Biochemist: The target is a bacterial Tyr recombinase domain-containing protein, possibly just one domain of it, and the starting design is a 91-residue minibinder.

Target sequence: MAYPVVIPDAIAMQLERRSGNVSRQFTEALAVQKYRTRGFTAFQVGEMLGHASRRKTDAFLKKHHCYGYTEKDFEQDGRTLDELFTAMKI

Starting binder: SRDLTWGEENEILARALLRARELARRLGVSPEDVEEAKRALIYIVEGDAPEVPLPGGRIKPVRVEPGMSREEALRLLERFVDDFLEAAREQ

A model of the two together, with the target as the first chain:
């Protein structure tokens, strides 16, 4: 499911000239902001941006000066492992 | 790319933690030590912490490096588990 965003045409054209794909620019900017404010984990950033590996998400976040492995990241990774163990019936 | 996927990282973490639980039963180490091993394993694979404290105050430089195969990463984690729980038993 996609959520449409309305941007004045002149502004969209300006954004496109500067950095290209406007839709991608919004998606990336939102992911960075949500990570910085602890609204997203690195996993959620990766899901939003279509990253197949943690390494790609980590590189993206480092490129945007988002450093560190947060407590929220640790909690998410722990839940993921707990779910996997449940699925393995152990 | 040669990077491990999120799913592959989760799988090797789960297999290493299974090893930790099996070894802990044999050694009689506490459930708290297994939980600390789980924390350390997550940090080795998914965190930014390339050095991990062992029980007894020792430090081990351990990290899944870019380009490491699934088998190499699992072997690294299993060795870490062995070292971690041996250190816990000595305490």

What is the site like?

Structural biologist: It is mostly helical, with some loop residues, and mixes aromatic and aliphatic side chains with charged ones. All the structures and effects we discuss are a model's predictions, plausible but not confirmed by experiment. The starting design, our current lead, has no reliable placement on the target.

Biochemist: What does L18->F do in the binder's first helix?

Structural biologist: Predicted affinity decreases. Neither the mutant nor the current lead is placed with confidence, so no contacts explain why.

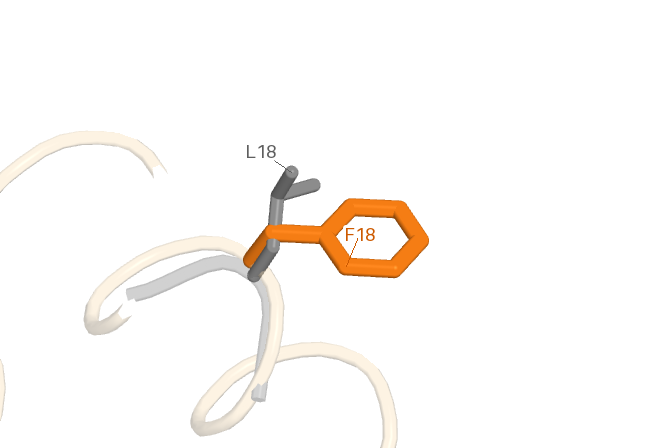
Binder L18->F, old binder overlaid on the new pose, with the old side chain gray and the new orange; target residues, blue elsewhere, are too distant to draw. In every panel, a dashed line is a polar contact in that particular model; only those that persist from model to model count as bonds in the text.

Biochemist: And N10->Y, in the same helix?

Structural biologist: The predicted effect is negative. A small amide becomes a large aromatic ring, but the binder's position stays too uncertain to assign it partners.

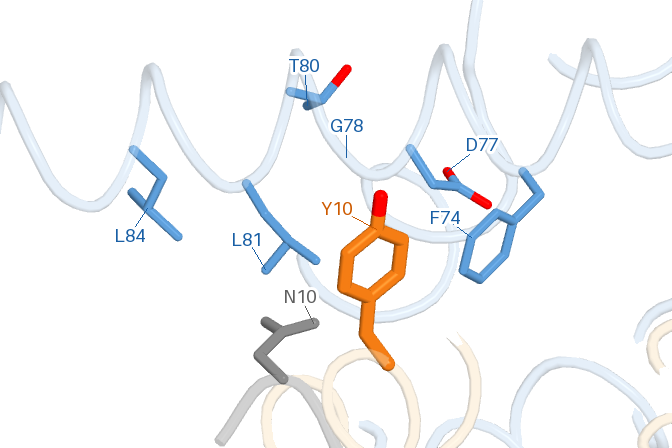
Binder N10->Y with target F74, D77, G78, T80, L81 and L84.

Biochemist: What about E46->I, in the binder's second helix?

Structural biologist: Predicted affinity is about the same, so the mutation is not kept. The isoleucine does rest against target R54 and Y69, whereas the glutamate has no dependable placement, but those contacts bring no clear gain.

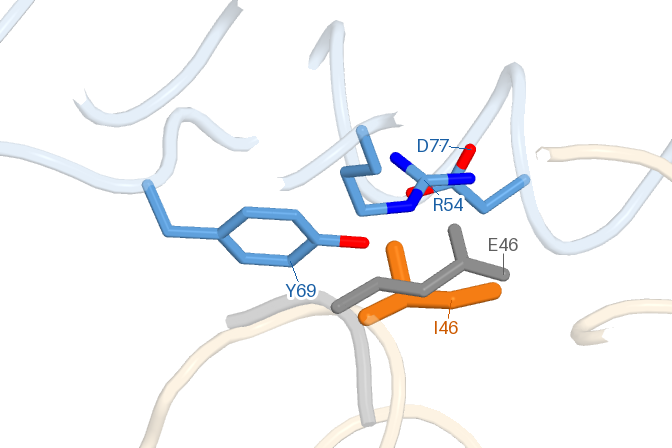
Binder E46->I with target R54, Y69 and D77.

Biochemist: How does W6->Q fare, in the binder's first helix?

Structural biologist: It has a negative predicted effect. Glutamine gives up a broad aromatic surface, though with neither version docked convincingly, I cannot tie that to a contact.

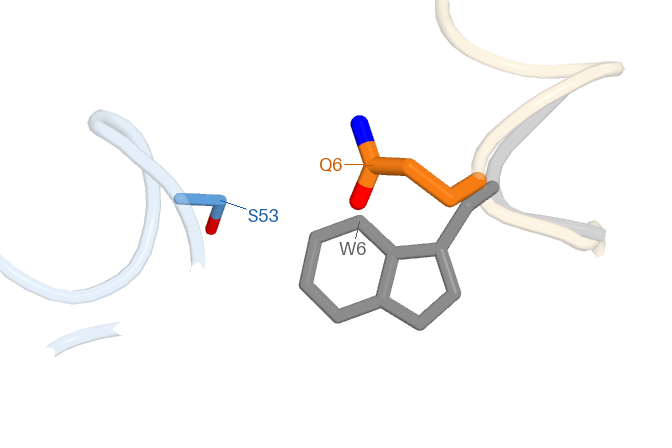
Binder W6->Q with target S53, the old binder overlaid on the new pose.

Biochemist: And L4->Y, in the loop before that helix?

Structural biologist: Predicted affinity decreases here too. The binding geometry is unresolved with either side chain, which leaves the cause open.

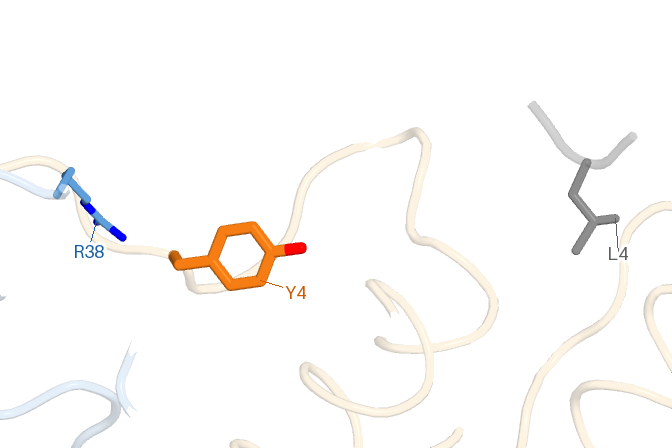
Binder L4->Y with target R38, the old binder overlaid on the new pose.

Biochemist: What happens with E9->P in the binder's first helix?

Structural biologist: The predicted effect is negative. Proline lacks a backbone amide hydrogen and may disturb the helix, but there is no trustworthy interface to check before or after.

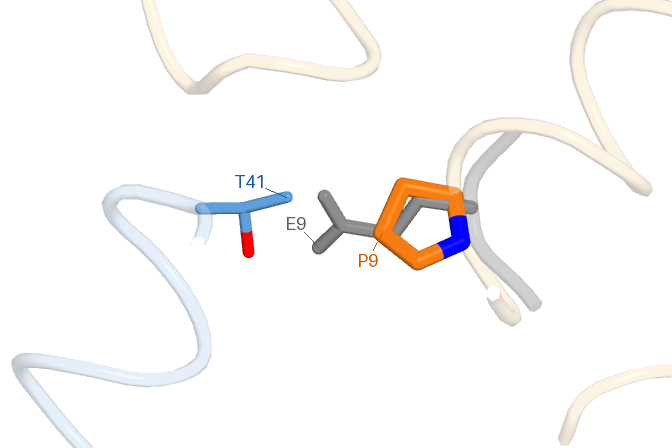
Binder E9->P with target T41, the old binder overlaid on the new pose.

Biochemist: Back at binder position 6, what does W6->E do?

Structural biologist: It decreases predicted affinity, and the pose remains uncertain. Two polar replacements now trail tryptophan, which suggests that its ring is useful.

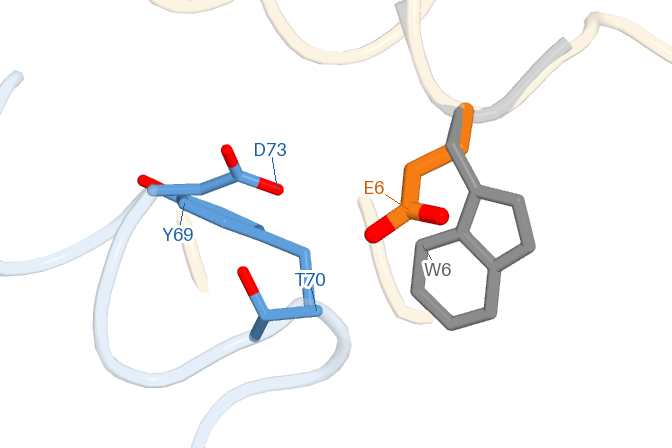
Binder W6->E with target Y69, T70 and D73, the old binder overlaid on the new pose.

Biochemist: And I42->F, in the binder's second helix?

Structural biologist: For this mutant the predicted effect is negative. The side chain stays hydrophobic while growing larger and flatter, but without a settled pose I cannot say whether shape is the problem.

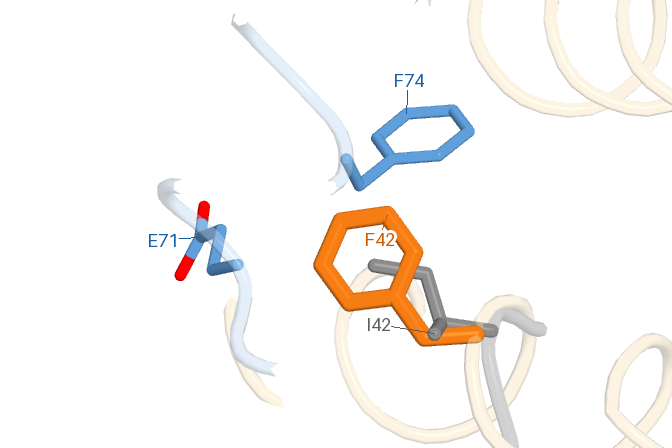
Binder I42->F with target E71 and F74, the old binder overlaid on the new pose.

Biochemist: What about E46->V, further along that helix?

Structural biologist: Predicted affinity increases greatly, and this mutant becomes the current lead. The binder now has a defined pose, with valine against target R54 and Y69. A compact hydrophobic group plausibly suits the arginine's aliphatic stem and the tyrosine ring. Isoleucine reaches the same partners without the benefit, so exact size may matter, though the contacts alone do not separate the two.

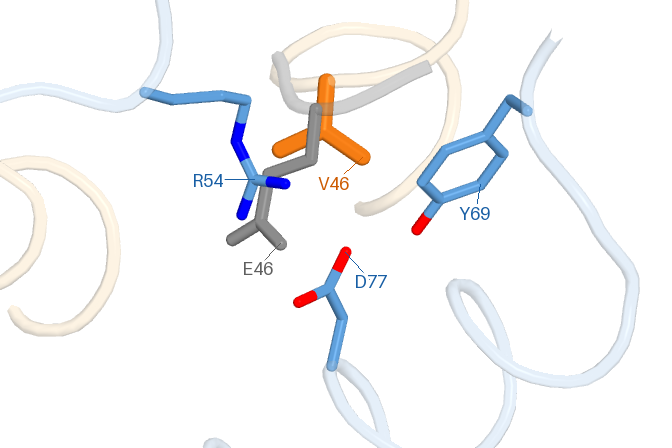
Binder E46->V with target R54, Y69 and D77.

Biochemist: With V46 in place, what does K38->Y do in the same binder helix?

Structural biologist: The predicted effect is strongly negative. In the current lead, the lysine lies along target L81 and forms a salt bridge with target D82. Tyrosine cannot supply that charge, which may be why the mutant loses its defined pose.

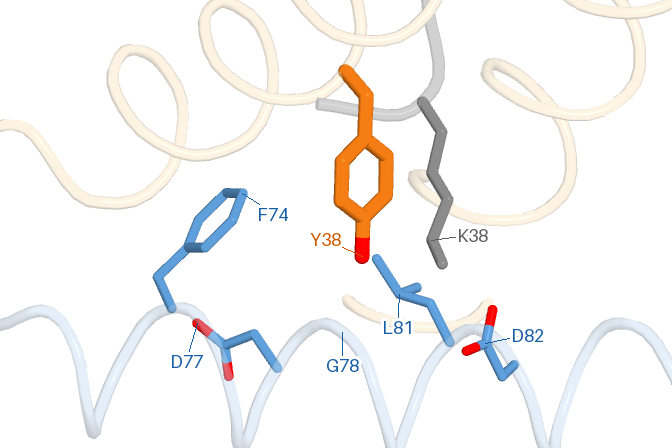
Binder K38->Y with target F74, D77, G78, L81 and D82.

Biochemist: And L4->K, in the binder's opening loop?

Structural biologist: Predicted affinity decreases sharply. The leucine only grazes target S53 and R54, yet with lysine the binder has no reliable placement. Repulsion from target R54 is possible, but such light contacts explain little.

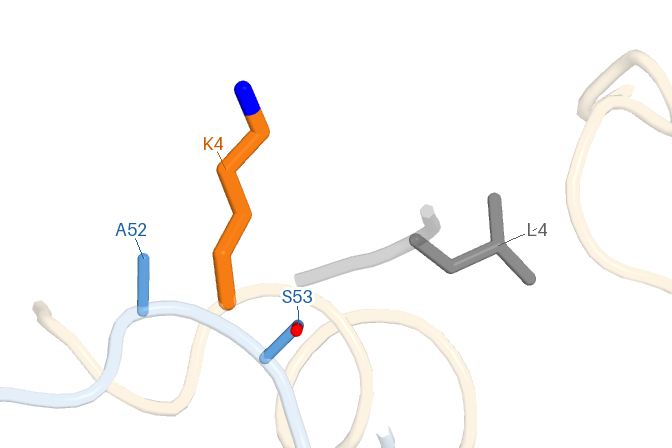
Binder L4->K with target A52 and S53, the mutant overlaid on the earlier design's pose.

Biochemist: How about W6->R in the binder's first helix?

Structural biologist: There is a large decrease in predicted affinity. The tryptophan nestles against target A42, F43, S53 and R54, with a backbone-to-backbone hydrogen bond to A52 and another hydrogen bond to the backbone of S53. With arginine, the pose becomes uncertain. Since glutamine and glutamate also fare worse, I infer that this spot favors a broad ring over a flexible polar chain of any charge.

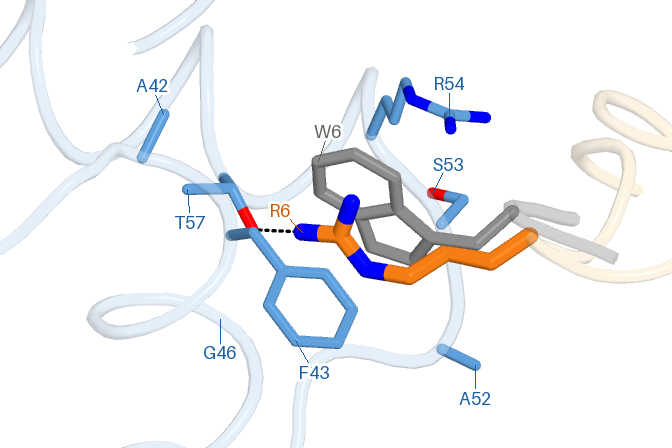
Binder W6->R with target A42, F43, G46, A52, S53, R54 and T57.

Biochemist: What does N10->Y do in that helix, now that the binder carries V46?

Structural biologist: The predicted effect is strongly positive, and the double mutant becomes the current lead. Asparagine only brushes target T80, L81 and L84. Tyrosine packs against target F43, D77 and T80 and hydrogen-bonds to D77, so it seems to offer both reach and a polar anchor. The same mutation is unfavorable in the starting design, which suggests that it pays off only once binder V46 helps establish the pose.

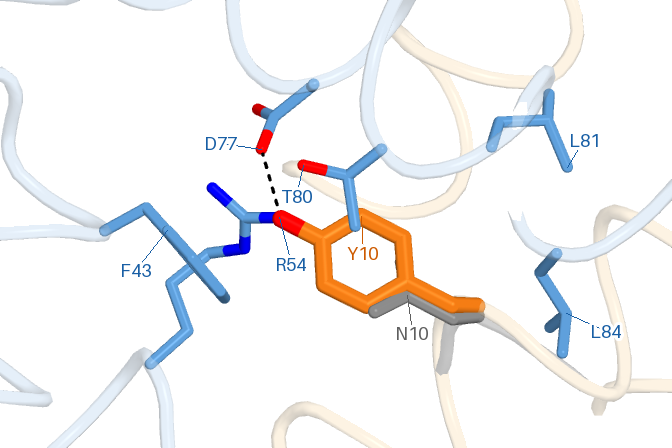
Binder N10->Y with target F43, R54, D77, T80, L81 and L84.

Biochemist: And T5->M, in the binder's opening loop?

Structural biologist: Predicted affinity decreases greatly. Both side chains merely skim target A52 and S53, and binder V46 even gains a contact with target D77. The contacts do not account for this loss.

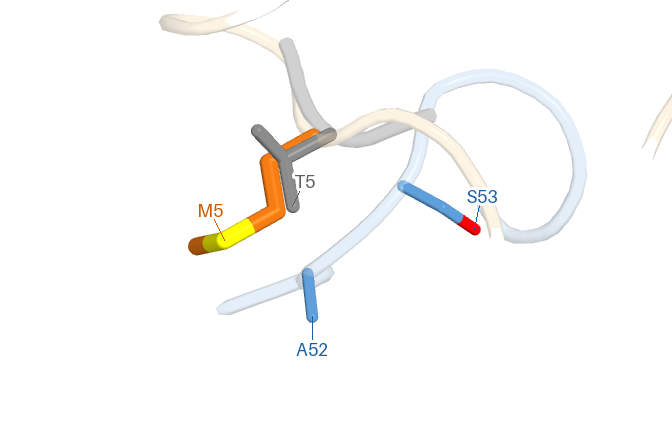
Binder T5->M with target A52 and S53.

Biochemist: What about Y10->V in the binder's first helix?

Structural biologist: Its predicted effect is strongly negative. The tyrosine's packing against target F43, D77 and T80 goes, along with its hydrogen bond, and the mutant cannot be placed reliably. Valine, like asparagine, is probably too short to span this patch.

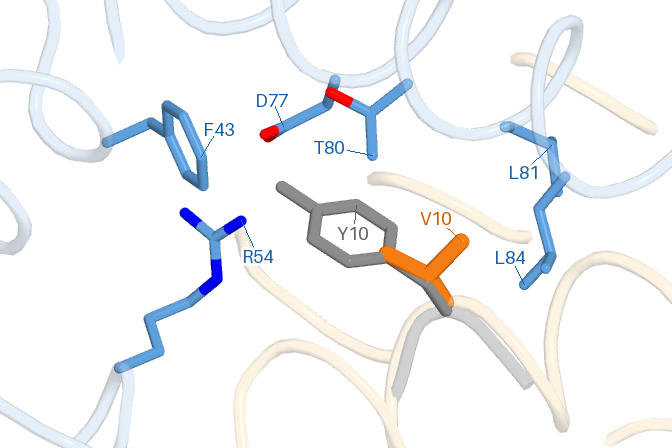
Binder Y10->V with target F43, R54, D77, T80, L81 and L84.

Biochemist: How does Y43->F fare, in the binder's second helix?

Structural biologist: Predicted affinity is essentially unchanged, and the current lead keeps tyrosine. Either ring sits against target Y69 and F74, so the hydroxyl appears dispensable in this aromatic cluster.

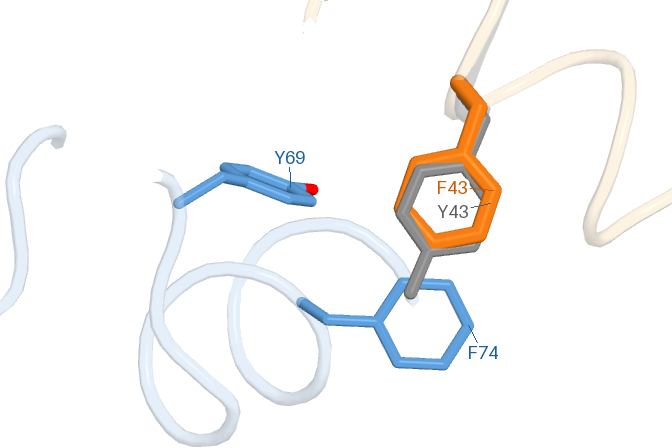
Binder Y43->F with target Y69 and F74.

Biochemist: And K38->L, in the same helix?

Structural biologist: Predicted affinity decreases steeply. Leucine keeps neither the lysine's contact with target L81 nor its salt bridge to target D82, and finds no stable partner. Binder W6, Y10 and L18 gain contacts with target A52, L81 and M88 respectively, without making up the difference. With tyrosine also unfavorable, the position seems to need a long, positively charged side chain.

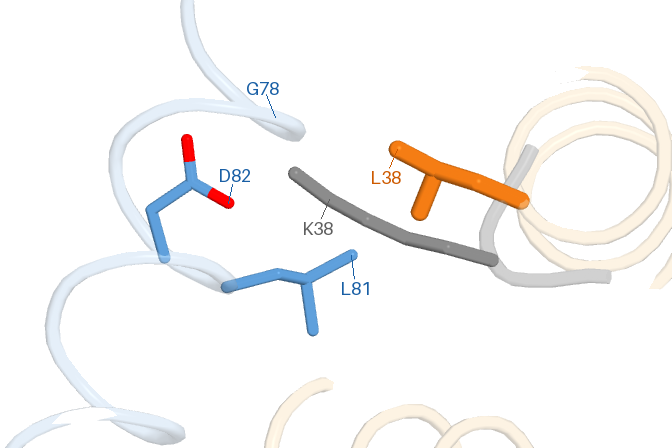
Binder K38->L with target G78, L81 and D82.

Biochemist: What does V46->W do in that helix?

Structural biologist: The predicted effect is negative, and large. Tryptophan retains valine's partners, target R54 and Y69, and adds D77. Binder D48 also gains a contact with target G68, and binder E65 a backbone hydrogen bond with target R55. However, binder W6 loses its hydrogen bond to the target S53 backbone and its contact with T57, while binder E9 stops packing against target R54. The bulky ring may shift the binder at the expense of its first helix.

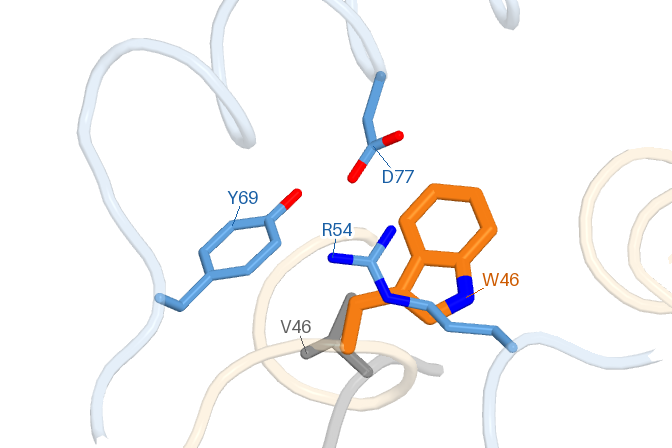
Binder V46->W with target R54, Y69 and D77.

Biochemist: And E65->Q, in a binder loop?

Structural biologist: The predicted effect is neutral, so the current lead stands. Glutamate has no persistent target contact and glutamine only just reaches target R55, consistent with a peripheral position.

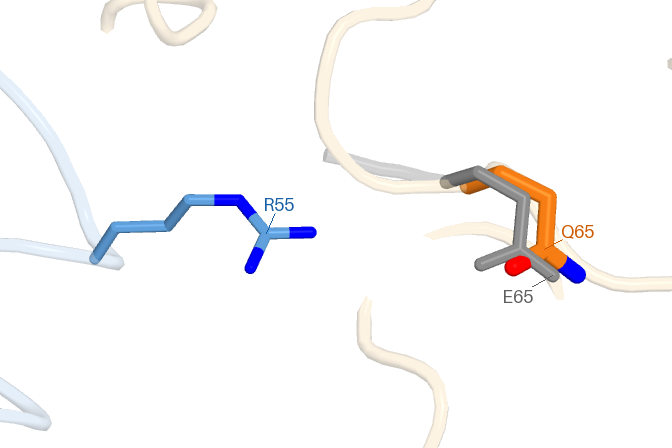
Binder E65->Q with target R55.

Biochemist: Which design comes out best overall?

Structural biologist: The binder carrying E46->V and N10->Y. Its predicted affinity is far above that of the starting design, and its interface is modelled with confidence.

Final binder: SRDLTWGEEYEILARALLRARELARRLGVSPEDVEEAKRALIYIVVGDAPEVPLPGGRIKPVRVEPGMSREEALRLLERFVDDFLEAAREQ

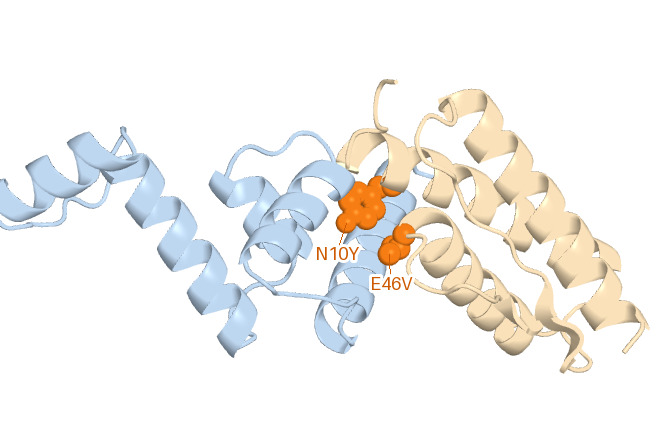
The final complex, with the target pale blue, the binder pale orange and the side chains that differ from the start, Y10 and V46, as orange spheres.

Biochemist: So what does this target want from a binder?

Structural biologist: The predictions favor two large aromatics in the binder's first helix: W6 against target A42, F43, S53 and R54, and Y10 reaching target F43 and hydrogen-bonding to D77. In the second helix they favor compact V46 against target R54 and Y69, and positive K38 paired with target D82. Either tyrosine or phenylalanine serves at binder position 43.

Around these, binder L13, A14, L17, L18 and I42 cover a hydrophobic surface formed by target F74, L81, L84, F85, M88 and I90, and binder E9 forms a salt bridge with target R54. Those roles rest on the final model, since no mutant probes them once the pose is established.

The predictions argue against polar replacements at binder position 6, a short side chain at 10, loss of the charge at 38 and bulk at 46. They also favor leaving binder L4 and T5 alone, despite their light contacts. Added contacts need not increase predicted affinity, and a mutation that is unfavorable before the pose settles can be worth revisiting afterward.